The starting design is a nanobody of 125 residues, modelled against a restriction endonuclease from Gammaproteobacteria.

Nanobody: QVQLQESGGGTVQPGGSLKLSCSAAPELYSRLQTVGWFRQAPGQEREFVAGIFLIVGITYYADSVKGRFTISRDNAMNAVYLQMNSVKAEDTAVYYCAAVLSFGNLEREENVDYWGQGTQVTVSS

Target: MDVNDIVAVVNNQKAAALSLSKGGWEGWLQCELWYYLNVTKQPAESTEREVKYPNNPQYCDLVSGNQWIELKAFGEFREGDEQRFMDSVAQDVHKLGNIPHGANGFAAVVVSKSIGDAVRQAFINRGWHGFTRTDAEYVSIFSLTTQA

The two are predicted to dock like this:
Amino acid sequence: MDVNDIVAVVNNQKAAALSLSKGGWEGWLQCELWYYLNVTKQPAESTEREVKYPNNPQYCDLVSGNQWIELKAFGEFREGDEQRFMDSVAQDVHKLGNIPHGANGFAAVVVSKSIGDAVRQAFINRGWHGFTRTDAEYVSIFSLTTQA
Amino acid sequence: QVQLQESGGGTVQPGGSLKLSCSAAPELYSRLQTVGWFRQAPGQEREFVAGIFLIVGITYYADSVKGRFTISRDNAMNAVYLQMNSVKAEDTAVYYCAAVLSFGNLEREENVDYWGQGTQVTVSS
């Protein structure tokens, strides 16, 4: 899968509304992306949810063929939420360091378009590079690909 | 031939600070995906200390050093640093730079492609 699959899932009023609410909404995104990849796209390979990392007690959000996918989707920030959110993004990238050799990693961070510039600046302030920004109709998507 | 060069080791008092560095030739550094440190105290197994995913800049730490040590990079200098603050006697060890060509966590030693020769850090009152 790629970022365009996420765009297909989030270009609607449900995602727009969720992106403006408080808290995370990656649970909704994970379920909808799973449905899209398995049902809408006519799967060549199944996509599984909540797959355990090798030799590790943690779980990956989605695995599609040889691709391991970690998702974050966040609504509006309250004061102090930015640090917690950035720590959770860093944790997702750290988890992708545990995928099997030869596998591909994909991390995606989905936020309201209204805070897209602020999230990009927060990445810059932390010295984080390599995330690609894709703007959909209602959300901004920051994606990172890795290869183990 | 040594492909990673550590420097900055030495003796430091408890509660003090020390900065280690690890550098590589530009051709090697540009291919590295993860760099960090392990350490080995006398009579102990080598243990992970800190790592940084070079391309993205995201860092991670062993629980024993979290909040006291900071890993950073300077891609213009082809170098990675370990700032050691609030050091304790148990931080006494040989510190090894470690590097990985593929995206992978340093916590798993089998992922490491290159090792430095080590630099001694001694915390002594």

All structures and binding outcomes here are computed predictions, not measurements. Residues are numbered sequentially along each chain, not by an antibody scheme.

The nanobody sits against a target helix and the loops nearby. In CDR2, F53, I58 and Y60 cover the target's A90, V93, H94 and W128, while V56 pairs its backbone with target H129. Framework residue R73 hydrogen-bonds to the backbone of target G127. In CDR3, F103 lies between the helix and the target's terminal strand, and N105 and E107 hydrogen-bond to the helix.

Every mutation is made in the nanobody. Each mutant is built from, and compared with, the best design so far, called the template.

## Mutant 1: F53R + I55V + G104R

In the template, F53 rests on target V93 and H94, I55 grazes target H129, and G104 grazes target G97. Predicted engagement of the target wanes sharply, and the mutant cannot be placed reliably. Putting a charged arginine against a nonpolar valine is a plausible cause, but the three mutations cannot be separated.

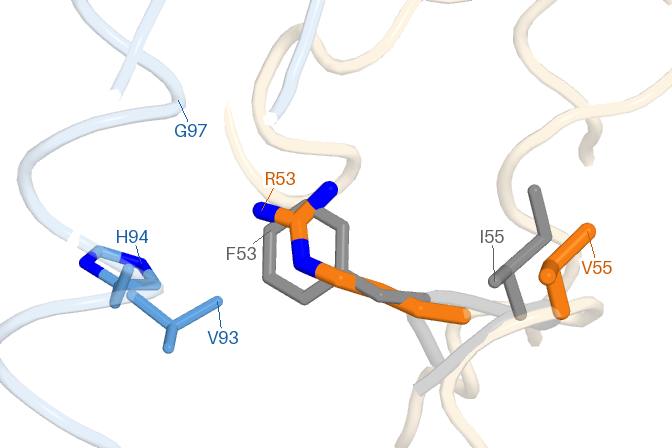
F53R and I55V near target V93, H94 and G97, with old side chains in gray, new ones in orange and target residues in blue. Throughout, dashed lines are the polar contacts of just the one model drawn; some don't hold up in repeat predictions, and the text doesn't count them.

## Mutant 2: I55N

I55 lies at the CDR2 edge of the interface, only brushing target H129. In the model, I55N appears to improve binding, and this mutant becomes the template. The asparagine touches H129 just as lightly, so contacts do not explain the gain. A polar side chain may simply suit a position that the target leaves largely uncovered.

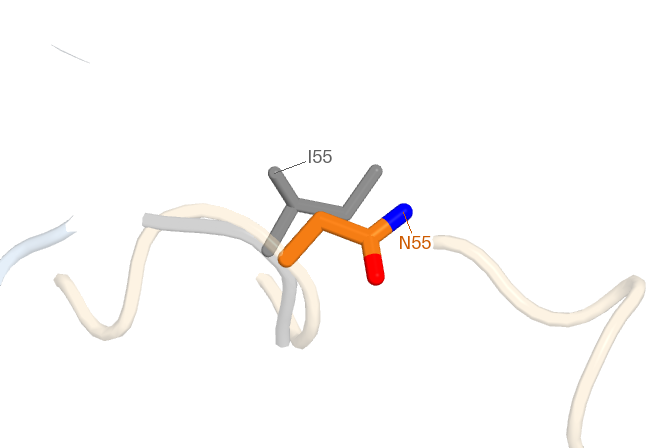
I55N in close-up, with no target residue near enough to be drawn.

## Mutant 3: S102T + G104L + N105G

In CDR3, S102 touches target A148 and G104 skims target G97. N105 lies against the helix, hydrogen-bonding to target H94, G97 and N98. The mutant's predicted bond with the target is stronger than the template's, and all three mutations carry forward.

T102 stays on A148, and L104 now reaches target H101 and A148. G105 keeps only the backbone hydrogen bond to G97, while F103 loses target L96 and G97. The surface covered by leucine may outweigh these losses, though its contribution is not isolated.

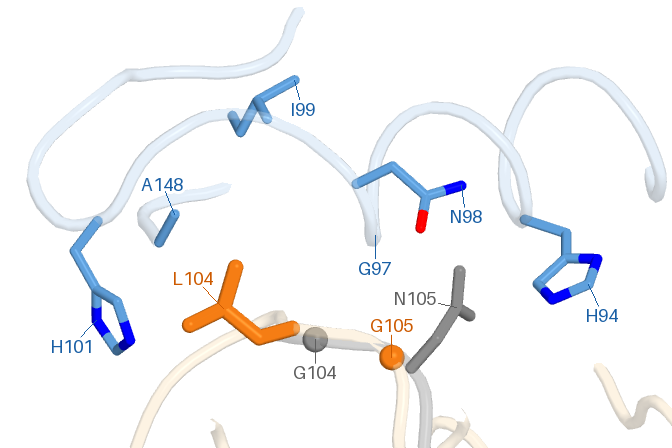
N105G and G104L among target H94, G97, N98, H101 and A148.

## Mutant 4: V35M + F53Y + T102K

V35, in CDR1, has no steady contact with the target. F53 covers target V93 and H94, and T102 meets target A148. In silico, affinity falls far below the template's, and no dependable binding mode emerges. All three replacements are larger, so crowding at the interface or within the nanobody could be responsible.

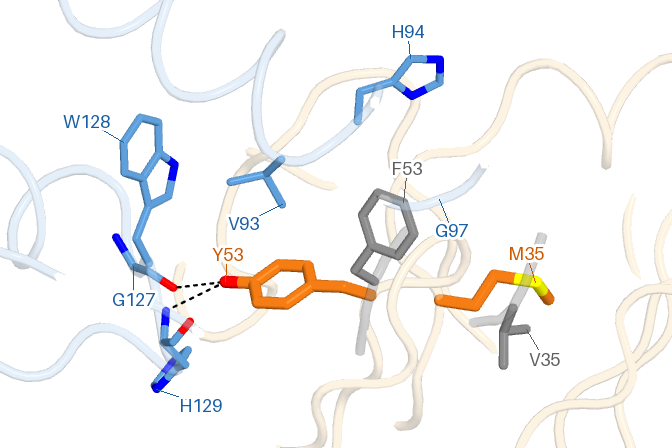
F53Y and V35M, shown with target V93, H94, G97 and G127 to H129.

## Mutant 5: V56F + L104A + R108N

V56 pairs its backbone with target H129 and touches target L144. L104 covers target H101 and A148, and R108 leans on the target's N55. Modelled engagement drops steeply.

F56 keeps the backbone bond and adds target G130 and T146, and F103 regains target L96 and G97. However, A104 and N108 give up their predecessors' contacts, T102 leaves A148, and F103 loses its backbone bond to target Q147. A looser CDR3 hold on the end of the target chain probably costs more than the new contacts return.

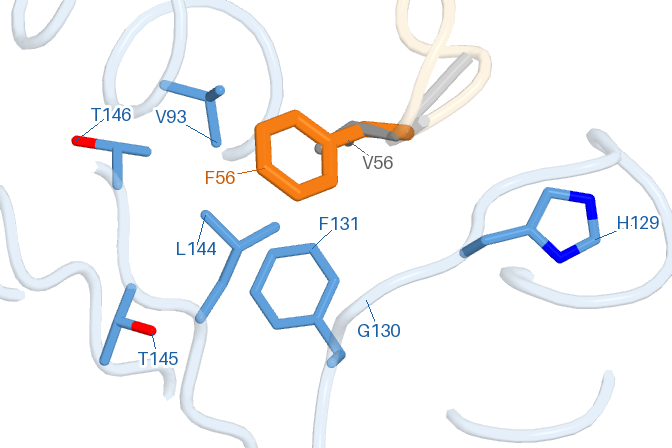
V56F beside target H129, G130, F131, L144 and T146.

## Mutant 6: F53Y

This mutation adds just a hydroxyl to the ring that sits on target V93 and H94. F53Y is predicted to impair binding severely, leaving the nanobody without a well-defined position. The site likely lacks either room or a hydrogen-bond partner for the hydroxyl. This mutation could by itself account for the result of mutant 4.

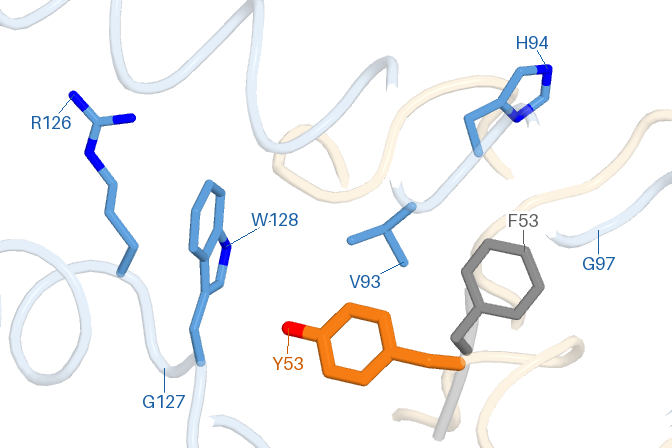
F53Y with target V93, H94, G97 and R126 to W128.

## Mutant 7: I58L + Y60H + T102S

I58 nestles among target A90, V93 and W128, Y60 lies on target H94, and T102 touches target A148. The computed bond with the target is much weaker than the template's, and the placement is uncertain. Serine already served at 102 in earlier templates, which points toward CDR2. Leucine branches differently from isoleucine and histidine is smaller than tyrosine, so either could spoil a close fit.

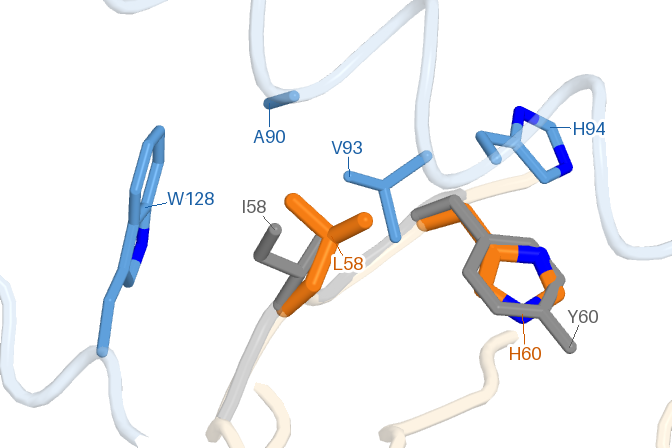
I58L and Y60H laid onto the template's pose, near target A90, V93, H94 and W128.

## Mutant 8: G57N + T59P + G105N

G57 lightly touches target G127 and W128, T59 has no lasting target contact, and G105 makes one backbone hydrogen bond to target G97. In silico, affinity improves, and this mutant becomes the template.

N57 hydrogen-bonds to the backbone of G127. The restored N105 again lies against the helix, adding hydrogen bonds to target N98 and the backbone of target H94. V56 also settles against target H129, and F103 against G97. P59 stays off the target, though it might stiffen CDR2. The added hydrogen bonds are a likely source of the gain, but no one mutation can be credited.

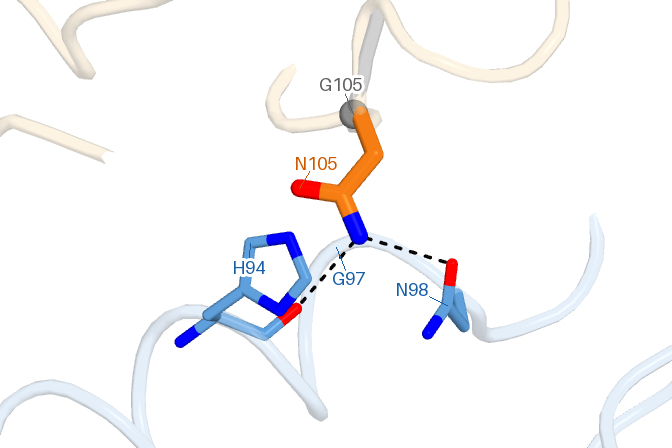
G105N against target H94, G97 and N98.

## Mutant 9: F53R + L104S + R108S

F53 now spans target V93, H94 and G97. L104 rests on target H101 and A148, and R108 on the target's N55. Predicted engagement weakens greatly. R53 only skims the helix, S104 merely brushes G97, and S108 has no steady partner. Losing close contact at three places probably explains the decline.

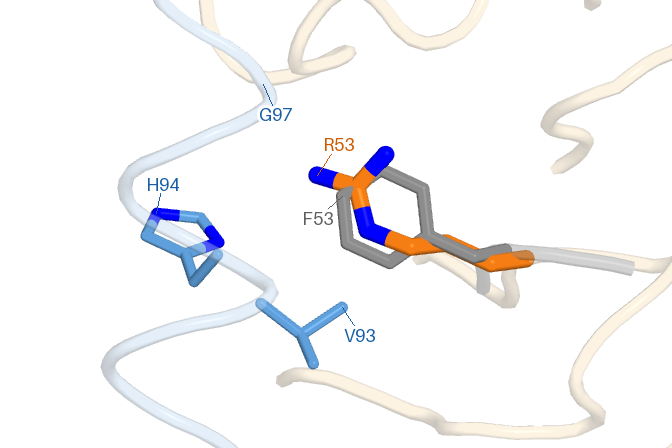
F53R over target V93, H94 and G97.

## Mutant 10: N55Y + T102L + F103R

The nanobody's N55 grazes target H129, and T102 meets target A148. F103 bridges target V93, G97 and T146 and pairs its backbone with target Q147. In the model, the combination appears to impair binding heavily.

Y55 gains a backbone hydrogen bond to H129 and contacts with target L144 and T146, while L102 keeps A148. R103 touches T146 and hydrogen-bonds to the backbone of target T145, but loses the helix and the Q147 pairing. New contacts at the edge apparently cannot replace that bridge.

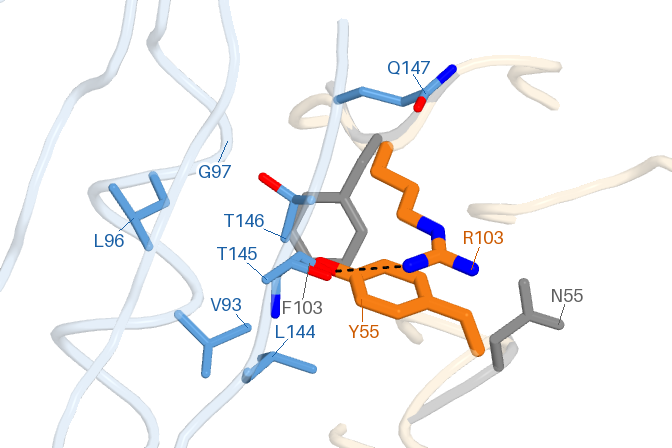
F103R and N55Y with target V93, L96, G97 and L144 to Q147.

## Mutant 11: V56G + Y60T + E107D

V56 touches target H129 and L144 and shares a backbone bond with H129. Y60 rests on target H94, and E107 hydrogen-bonds to the same histidine. The predicted bond is far weaker than the template's, with no trustworthy docked arrangement. Every replacement is shorter, so these residues may no longer reach their partners.

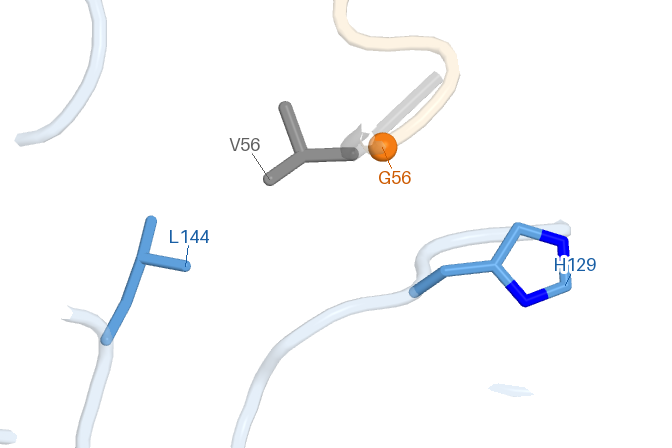
V56G laid onto the template's pose, beside target H129 and L144.

## Mutant 12: N57L + T102G + E107K

N57 hydrogen-bonds to the backbone of target G127, T102 touches target A148, and E107 hydrogen-bonds to target H94. In silico, affinity declines steeply.

L57 and K107 touch target H129 and H94 respectively, but neither forms a hydrogen bond, and G102 makes only faint contact. F53 also loses target V93, R73 loses the hydrogen bond it had come to make with H129, and N105 shifts its bond from the backbone of H94 to the side chain. The polar contacts may have been holding the loops in register.

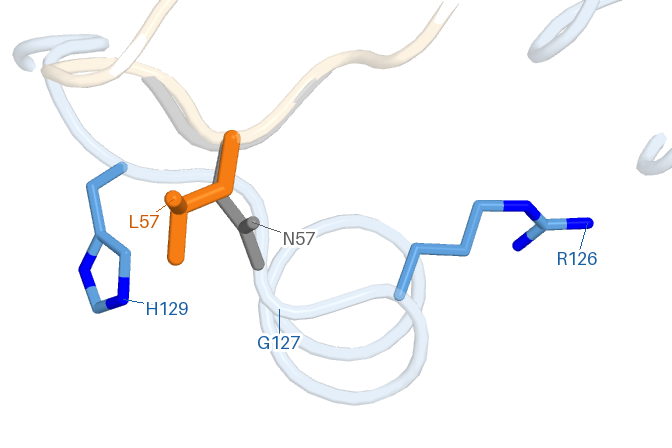
N57L near target R126, G127 and H129.

## Mutant 13: F53A + F103P + L104H

Both phenylalanines lie on target V93 and G97, with F103 also pairing with the backbone of target Q147. L104 covers target H101 and A148. Computed engagement falls dramatically, and the model finds no convincing placement. Two aromatic rings disappear, and proline has no backbone NH to offer a strand, so several causes are plausible.

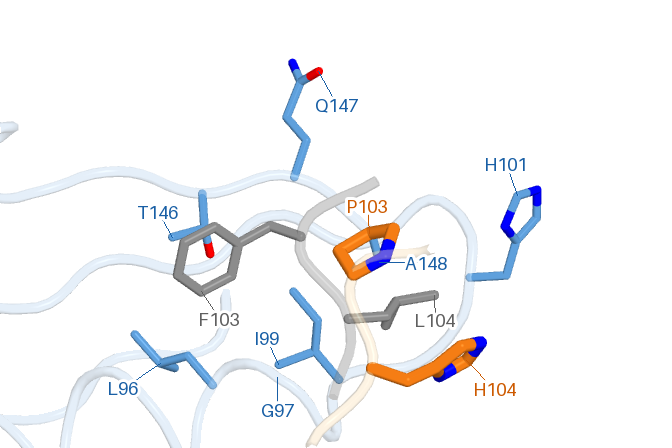
F103P and L104H among target L96, G97, H101 and T146 to A148.

## Mutant 14: N57R

N57 uses its short amide side chain to reach the backbone of target G127. N57R is predicted to impair binding badly, and the complex loses any clear arrangement. Earlier templates managed with glycine here, so a missing hydrogen bond is unlikely to be the whole reason. Arginine may be too long, or its charge may be unwelcome near target R126.

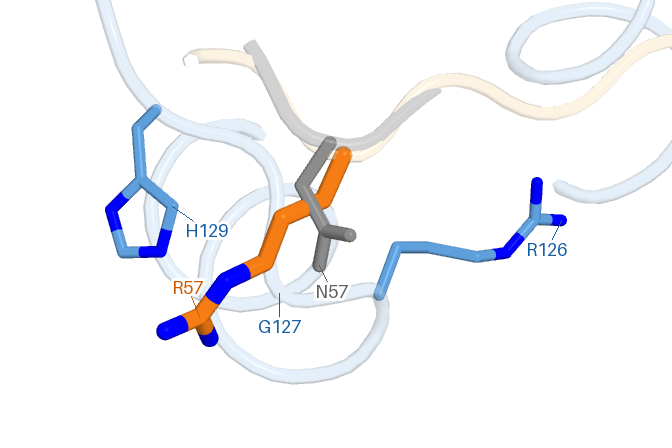
N57R laid onto the template's pose, near target R126, G127 and H129.

## Mutant 15: I58Q

I58 sits in the nonpolar patch formed by target A90, V93 and W128. The modelled bond is much weaker than the template's, and the mutant cannot be positioned with confidence. Glutamine would probably bury an amide among side chains that offer it little hydrogen bonding. With mutant 7, this suggests that shape may matter here as well as hydrophobicity.

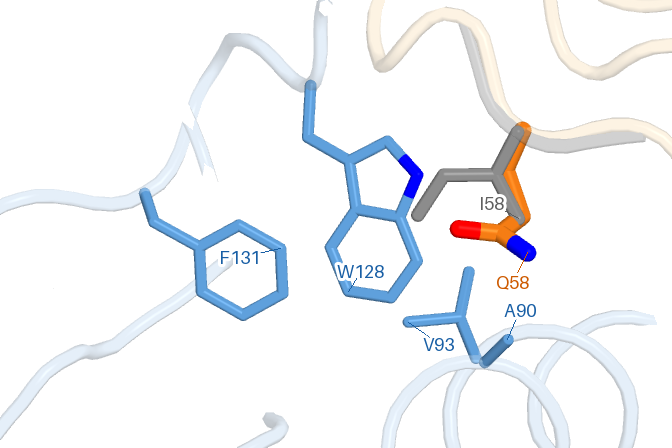
I58Q laid onto the template's pose, among target A90, V93, W128 and F131.

## Mutant 16: F103R

F103 connects target V93 and G97 in the helix with target T146 and Q147 at the strand. In silico, affinity drops far below the template's. R103 retains only the contact with T146. A flexible, charged chain seems unable to fill this space as a flat ring does, which would also explain mutant 10.

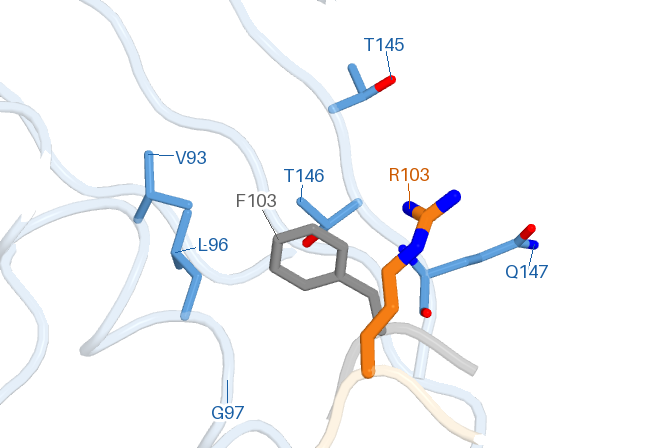
F103R between target V93, L96 and G97 and target T145 to Q147.

## Mutant 17: N57G + T102K + L104R

N57 hydrogen-bonds to target G127, T102 and L104 both touch target A148, and L104 also covers target H101. Predicted engagement wanes, though less steeply than in the other declines.

K102 and R104 keep contact with A148, and R104 hydrogen-bonds to H101, so this edge seems able to accommodate long side chains. G57 loses the G127 bond, and V56 and R73 lose their side-chain contacts with target H129. The cost may therefore lie mainly on the CDR2 side.

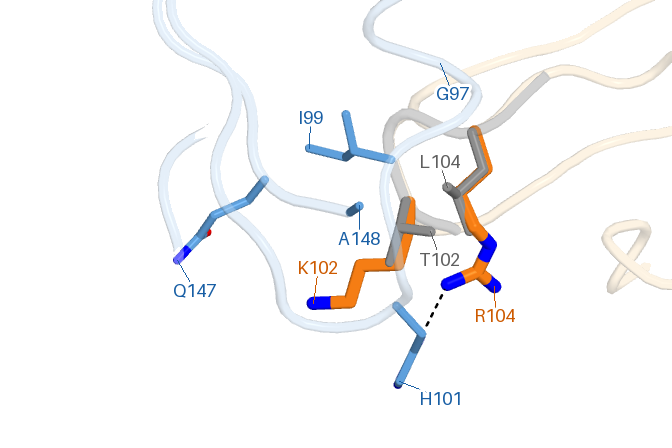
L104R and T102K near target G97, I99, H101, Q147 and A148.

## Mutant 18: F53M + V56N + I58Y

F53 covers target V93, H94 and G97, V56 lies on target H129 and L144, and I58 meets target A90, V93 and W128. The combination is predicted to impair binding greatly, and no reliable pose results. It removes a ring, makes a nonpolar contact polar and enlarges a closely fitted side chain, any of which could disrupt CDR2.

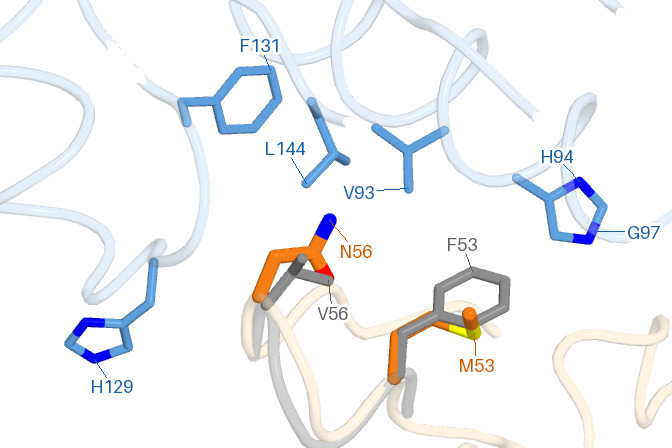
V56N and F53M laid onto the template's pose, with target V93, H94, G97, H129, F131 and L144.

## The final design

Mutant 8 is the best design overall, predicted to bind far better than the start and with a confidently modelled interface. It carries I55N + G57N + T59P + S102T + G104L, with N105 restored.

Final sequence: QVQLQESGGGTVQPGGSLKLSCSAAPELYSRLQTVGWFRQAPGQEREFVAGIFLNVNIPYYADSVKGRFTISRDNAMNAVYLQMNSVKAEDTAVYYCAAVLTFLNLEREENVDYWGQGTQVTVSS

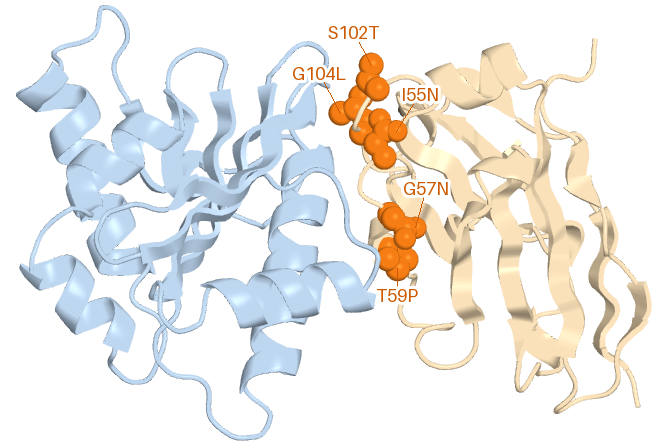
The final complex, with the target in pale blue, the nanobody in pale orange and side chains that differ from the start as orange spheres.

The predictions favor a closely fitted nonpolar core around target V93, made of phenylalanine at nanobody positions 53 and 103 and isoleucine at 58. Single mutations support all three: even an added hydroxyl at 53 is costly, as are glutamine at 58 and arginine at 103.

Around this core, they favor backbone pairing from V56 to target H129 and from F103 to target Q147. Asparagine at 57 suits the backbone of target G127, while N105, Y60 and E107 attend to target H94. Leucine at 104 covers target H101 and A148, and R108 reaches the target's N55. These preferences are less certain, because they rest mostly on combined mutations.

At the edge, the models prefer asparagine to isoleucine at nanobody position 55, and accept serine or threonine at 102. They argue against arginine at 57, against polar or charged groups in the core, and against giving up established contacts to gain new ones at the rim.